The target is a bacterial radical SAM protein.

Target sequence: MVEAGKKVKEAGISLSLTIILGLGGVERSKEHVFETARILTEIDPDYAGALTLTLVPGTPLYEQWQRNEFHPLTPFQFLEELRLIIENSDFTDCFFSSMHASNYLSLRGNLPRDKDRMLAELKEVLAARNPALLRPEFLRGL

Starting nanobody, numbered sequentially along the chain: QVQLQESGGGLVQPGGSLRLSCAASGTTLSLSNTGWYRQAPGKERELVASILYEGPTKYAESVEGRFTISRDNVKNTLYLQMNSLKPEDTAMYYCRDEEYDSWGQGTQVTVSS

Computed backbone of the complex, before any changes:
Amino acid sequence: MVEAGKKVKEAGISLSLTIILGLGGVERSKEHVFETARILTEIDPDYAGALTLTLVPGTPLYEQWQRNEFHPLTPFQFLEELRLIIENSDFTDCFFSSMHASNYLSLRGNLPRDKDRMLAELKEVLAARNPALLRPEFLRGL
Amino acid sequence: QVQLQESGGGLVQPGGSLRLSCAASGTTLSLSNTGWYRQAPGKERELVASILYEGPTKYAESVEGRFTISRDNVKNTLYLQMNSLKPEDTAMYYCRDEEYDSWGQGTQVTVSS
Repeated sequence: MVEAGKKVKEAGISLSLTIILGLGGVERSKEHVFETARILTEIDPDYAGALTLTLVPGTPLYEQWQRNEFHPLTPFQFLEELRLIIENSDFTDCFFSSMHASNYLSLRGNLPRDKDRMLAELKEVLAARNPALLRPEFLRGL
Repeated sequence: QVQLQESGGGLVQPGGSLRLSCAASGTTLSLSNTGWYRQAPGKERELVASILYEGPTKYAESVEGRFTISRDNVKNTLYLQMNSLKPEDTAMYYCRDEEYDSWGQGTQVTVSS
């Protein structure tokens, strides 16, 4: 992945990456963050999007959850992962967005230019821990 | 500050039913992964049922088909409907909010013939 992404960038082709928040679950959240940030920094894509993990019946990860072998993140834990990934990734010119339909906060900007603004928004939401700052419940489970 | 208050426990005969409630404040249960745990004397605390904020539920094998977890988002209250109770269901039952890693004080369920 990293090597192929570098070759695409070297050829002058625009590169877009998608990352998935919460793949490591509660126990491996820090590991997931560091690996994701490393990959984003090394590839330095032109566009990056974040999606929130959703457990789908019939998939291996759903079965792991059923067996108590995977512990999924909560909304504020997903936002903490997102904050850490943005904080620990270095970009030269990347449009970053978090656009998943179940996402709890709409967040986008150009990195590195908007990094401080994006982190300040995330830190404010995380410090308040106020569910009213998140997407309304009816958009997620009507 | 998160507070979880369990109620609805008591003494019941085998085959009976109880409905446990967990009233929450300082947290919004519909935005958290929540569950019921139990601890019998001399045993470790074990998961009984959980409900993800998205809605999916899971149950311990020993209670599947007999217990039902549910959540009332208006009342901000988690429930456990317990049917066909057995002596081995005797335990202290605890409500948990995973977002804040918070526990209630527990409510005792005793199933005795």

All structures and binding outcomes here are computed predictions, not measurements.

## Round 1: N33Y

What is the binder mutation N33Y predicted to do to the interaction with the target?

Result: It loosens the predicted interaction. In the starting design, N33 in CDR1 hydrogen bonds to the backbone of target P72 and rests against target T74. With tyrosine there, the binder cannot be placed reliably on the target. A likely reason is that the bulky ring cannot make the short amide's bond in the same space. N33 stays.

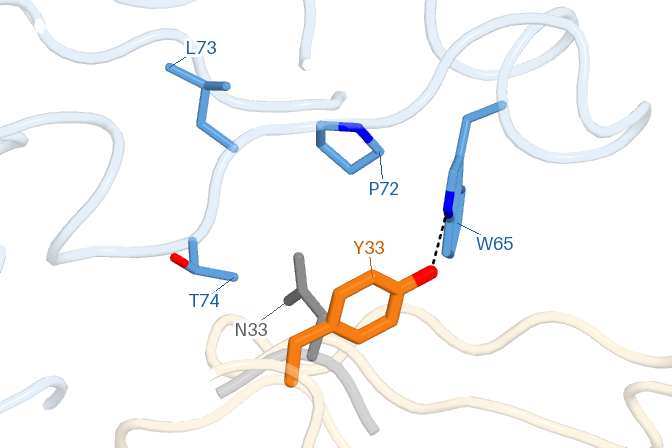
N33Y near target W65, P72, L73 and T74, with the old side chain gray, the new one orange and target residues blue. These views use one predicted model apiece and draw its polar contacts as dashes; some don't hold up in repeat predictions, and the text doesn't count them.

## Round 2: Y100Q

What is the expected effect of Y100Q on binding?

Result: It is expected to have little effect. Y100 in the binder's CDR3 only grazes target R129, and glutamine makes no lasting contact at all. The ring seems to contribute little in this design, but replacing it gains nothing, so Y100 is kept.

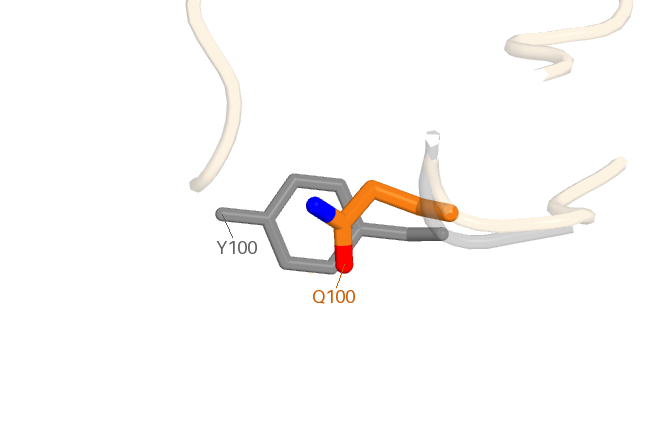
Y100Q, with the old binder laid onto the new pose and no target residue close enough to draw.

## Round 3: N33T

Is the N33T variant predicted to bind more tightly than the best design so far?

Result: No, it is predicted to bind less tightly. Its pose is uncertain, so there are no new contacts to read. Threonine is small and polar like asparagine, but its hydroxyl sits closer to the main chain and may fall short of the backbone of target P72. The mutation is dropped.

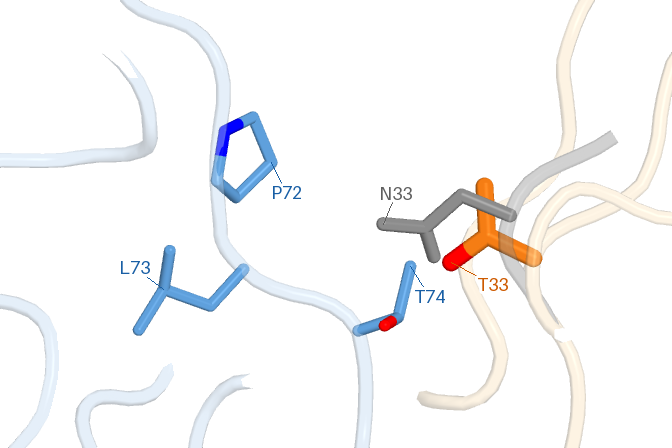
N33T beside target P72, L73 and T74.

## Round 4: N33D

What does N33D do to the computed affinity for the target?

Result: It lowers the computed affinity, and no dependable pose emerges. Aspartate has nearly the shape of asparagine, but it is negatively charged and cannot donate a hydrogen bond. The backbone carbonyl of target P72 needs a donor, which suggests that shape alone is not enough here. The binder keeps N33.

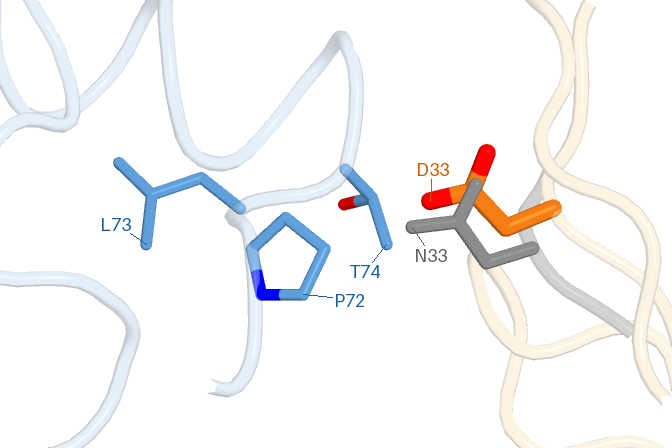
N33D alongside target P72, L73 and T74.

## Round 5: N33W

If the binder carries N33W, does its modelled binding get stronger?

Result: No, modelled binding weakens instead. Where asparagine fits against target P72 and T74, tryptophan leaves the binder's placement in doubt. Its indole can donate a hydrogen bond, but the large, rigid ring probably cannot put that donor where the amide sits. The starting design stands.

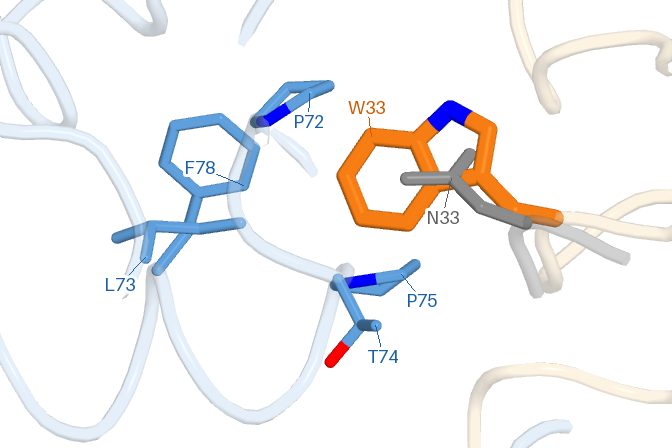
N33W among target P72, L73, T74, P75 and F78.

## Round 6: E98V

Is the E98V variant predicted to lose affinity for the target?

Result: Yes, predicted affinity is lost. E98 in the binder's CDR3 has no consistent contact with the target, and the valine variant yields no trustworthy pose, so the contacts don't explain the loss. One possibility is that a branched, hydrophobic residue disturbs the loop that presents binder E99 to target T74 and R129. E98 is retained.

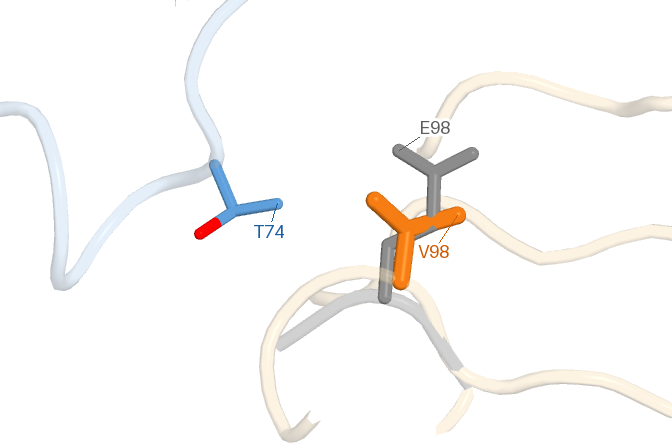
E98V near target T74, with the variant laid onto the earlier design's pose.

## Round 7: S50D

What does S50D do to the modelled interaction?

Result: Nothing notable; the modelled interaction holds. S50 in the binder's CDR2 just brushes target W65, and aspartate does the same. So light a contact apparently neither rewards nor penalizes the added charge. The mutation is not carried forward.

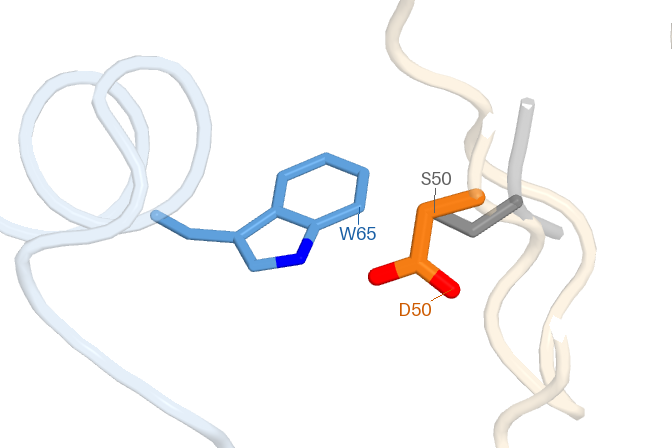
S50D next to target W65.

## Round 8: S30M

What effect is S30M expected to have on binding?

Result: Binding is expected to stay about the same. S30 in the binder's CDR1 has no regular partner on the target, while the longer methionine reaches target L139 and L142. That is a sensible hydrophobic pairing, though the cost of holding a flexible side chain still may offset it. Added contact does not always make a better design, and S30 stays.

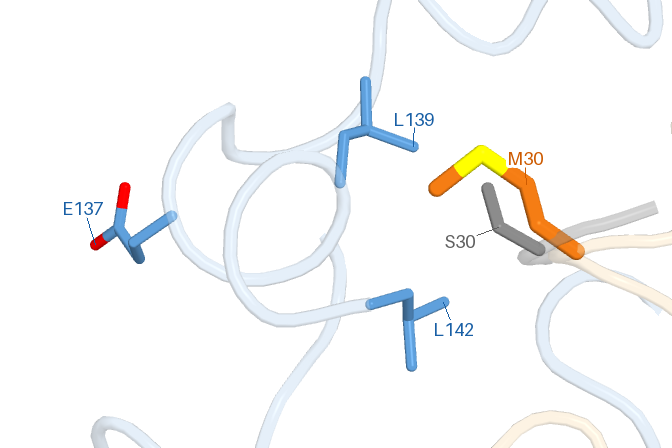
S30M with target E137, L139 and L142.

## Round 9: T28R

Is the T28R variant computed to bind more tightly than the best design so far?

Result: Yes, it is computed to bind more tightly. T28 in the binder's CDR1 hardly reaches target P131, whereas arginine lies against it. No salt bridge appears, so the gain may come from arginine's long hydrocarbon stem meeting the proline ring. The T28R variant becomes the best design so far.

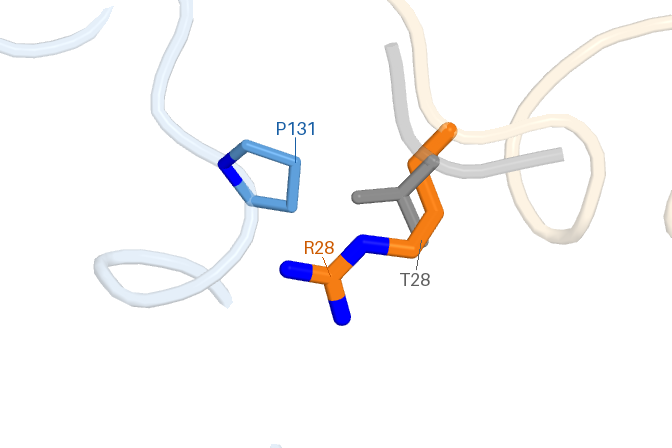
T28R beside target P131.

## Round 10: L52P

What does L52P do to predicted affinity?

Result: It lowers predicted affinity sharply. L52 in the binder's CDR2 nestles against target W65 and P72, both good partners for a nonpolar side chain. The proline variant has no convincing pose. Proline has less reach and constrains the backbone, so it may both spoil this packing and distort the loop. L52 is kept.

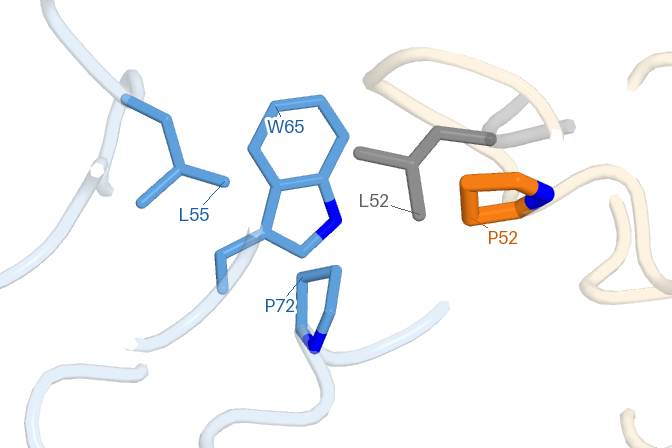
L52P near target L55, W65 and P72.

## Round 11: P56L

If the binder carries P56L, is its binding expected to get stronger?

Result: Yes, it is expected to get much stronger. P56 in the binder's CDR2 leans on target W65. Leucine keeps that contact and extends to target Y62, about a turn away on the same helix. It probably covers this aromatic patch more fully, and removing proline may also let the loop settle. P56L joins T28R in the best design so far.

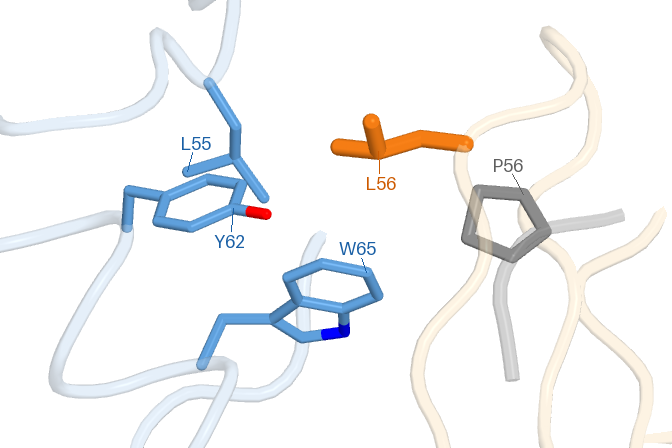
P56L with target L55, Y62 and W65.

## Round 12: N33M

Does the N33M variant lose computed affinity for the target?

Result: Yes, a great deal of computed affinity is lost. Methionine still touches target P72, but asparagine's hydrogen bond to that residue's backbone is gone. Binder L31 also loses its contact with target F76.

New hydrogen bonds form elsewhere, between the backbone of binder T57 and target Q66, and between binder N73 and target E137. They apparently cannot make up for what CDR1 gives away, and the mutation is discarded.

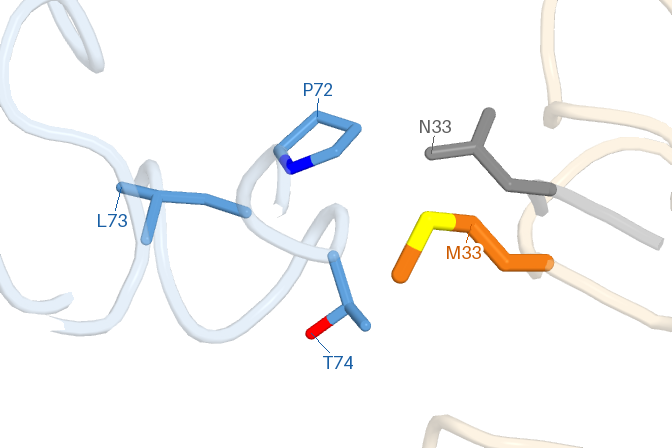
N33M next to target P72, L73 and T74.

## Round 13: N33G

What does N33G do to the predicted interaction?

Result: It loosens the predicted interaction considerably. Glycine gives up the bond to target P72 and makes no stable contact in its place, and binder L31 again parts from target F76. Glycine cannot be too bulky, so the missing amide is the simplest explanation shared by all the replacements tried here. N33 remains.

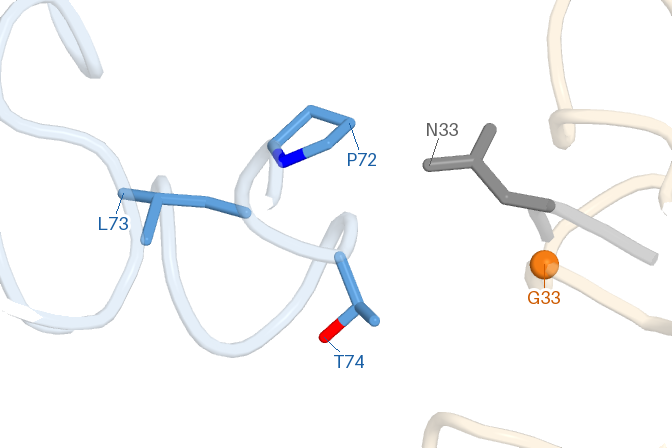
N33G near target P72, L73 and T74.

## Round 14: L31M

What is the expected effect of L31M on binding?

Result: It is expected to enhance binding. In the best design so far, L31 in CDR1 sits against target F76 and Y104. Methionine keeps F76 and trades Y104 for target P75, while binder N33 gains a hydrogen bond to the backbone of target L73.

The unbranched side chain may fit the start of this target helix better, letting the neighboring asparagine settle closer. L31M is carried forward with T28R and P56L.

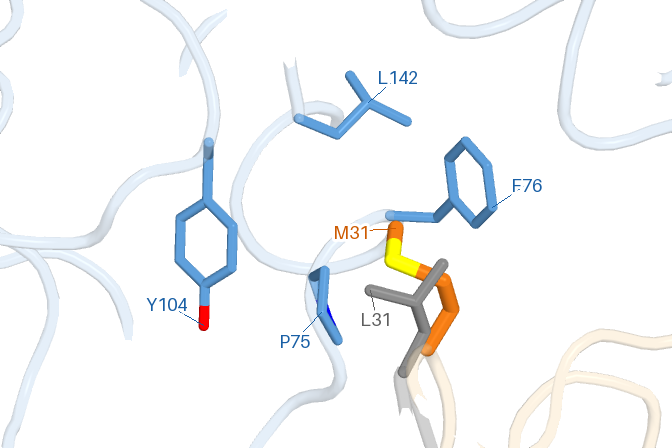
L31M among target P75, F76, Y104 and L142.

## Round 15: E99D

Is the E99D variant modelled to bind more tightly than the best design so far?

Result: No, it is modelled to bind far less tightly. E99 in the binder's CDR3 hydrogen bonds to target T74, forms a salt bridge with target R129, and lies against both as well as target F76. Aspartate keeps only the interactions with T74. Its charge is the same, but it is one carbon shorter, probably too short to span T74 and R129.

The change spreads, too. Binder M31 loses target F76, and binder N33 loses its bond to target L73. Binder R28 and M31 pick up target P131 and binder Y53 meets target T74, but these contacts don't appear to compensate. E99 stays.

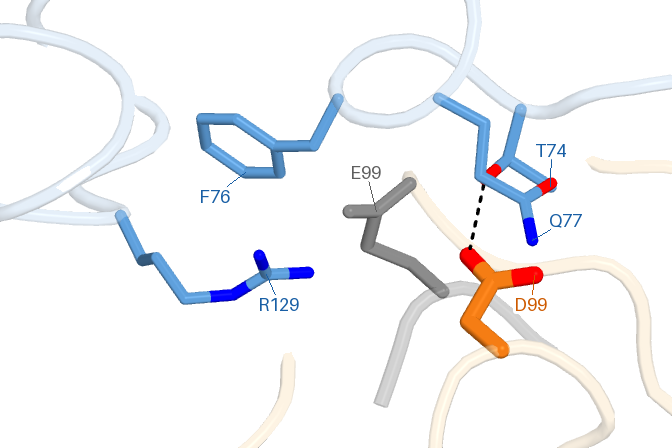
E99D with target T74, F76, Q77 and R129.

## Round 16: Y100F

What does Y100F do to the expected affinity?

Result: It lowers the expected affinity. Binder Y100 now hydrogen bonds to the backbone of target R129 and rests on target R129 and P131. Phenylalanine, which lacks the hydroxyl, keeps only the packing against R129.

Glutamine makes little difference in round 2, but there the tyrosine is scarcely engaged. The hydroxyl seems to matter once the pose brings it within bonding distance. Y100 is retained.

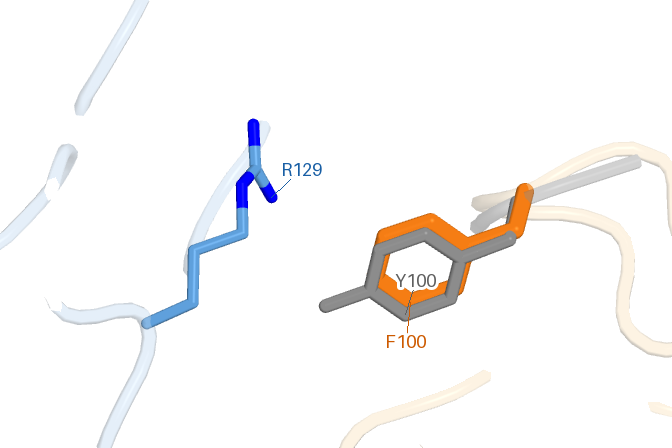
Y100F beside target R129, with the old binder laid onto the new pose.

## The final design

The best design overall carries T28R, L31M and P56L. It is predicted to bind far better than the starting nanobody, and its interface is modelled with confidence.

Final sequence: QVQLQESGGGLVQPGGSLRLSCAASGTRLSMSNTGWYRQAPGKERELVASILYEGLTKYAESVEGRFTISRDNVKNTLYLQMNSLKPEDTAMYYCRDEEYDSWGQGTQVTVSS

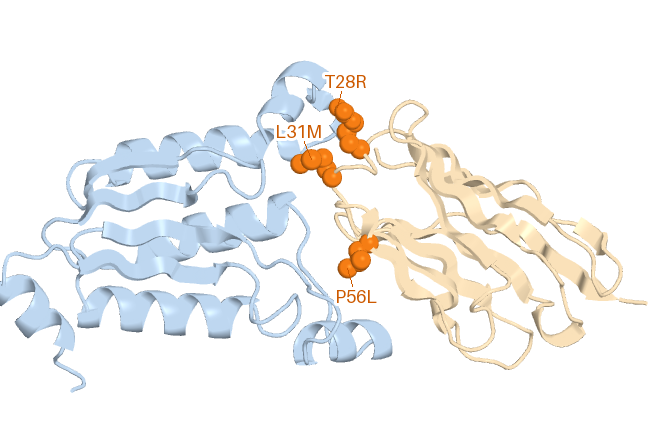
The final complex, with the target pale blue, the binder pale orange and the side chains changed by T28R, L31M and P56L as orange spheres.

## What this target wants from a binder

The predictions favor precisely placed polar groups. Binder position 33 needs asparagine, whose amide bonds to the backbone of target P72 and L73. Position 99 needs glutamate's reach to engage target T74 and R129 together. In the final pose, position 100 does better with tyrosine's hydroxyl than without it.

Around these, the predictions favor hydrophobic packing: binder L52 on target W65 and P72, binder L56 on target Y62 and W65, and binder M31 on target P75 and F76. Binder Y53 rests on target P75 and F78, and binder K58 bonds to target N68 and the backbone of target W65, though neither is tested by mutation. Arginine is preferred to threonine at binder position 28, although its contact with target P131 does not persist in the final design.

The predictions argue against replacing the binder's N33, shortening its E99, or putting proline at 52 or valine at 98. They show no benefit from aspartate at 50 or methionine at 30, even though the latter touches more of the target.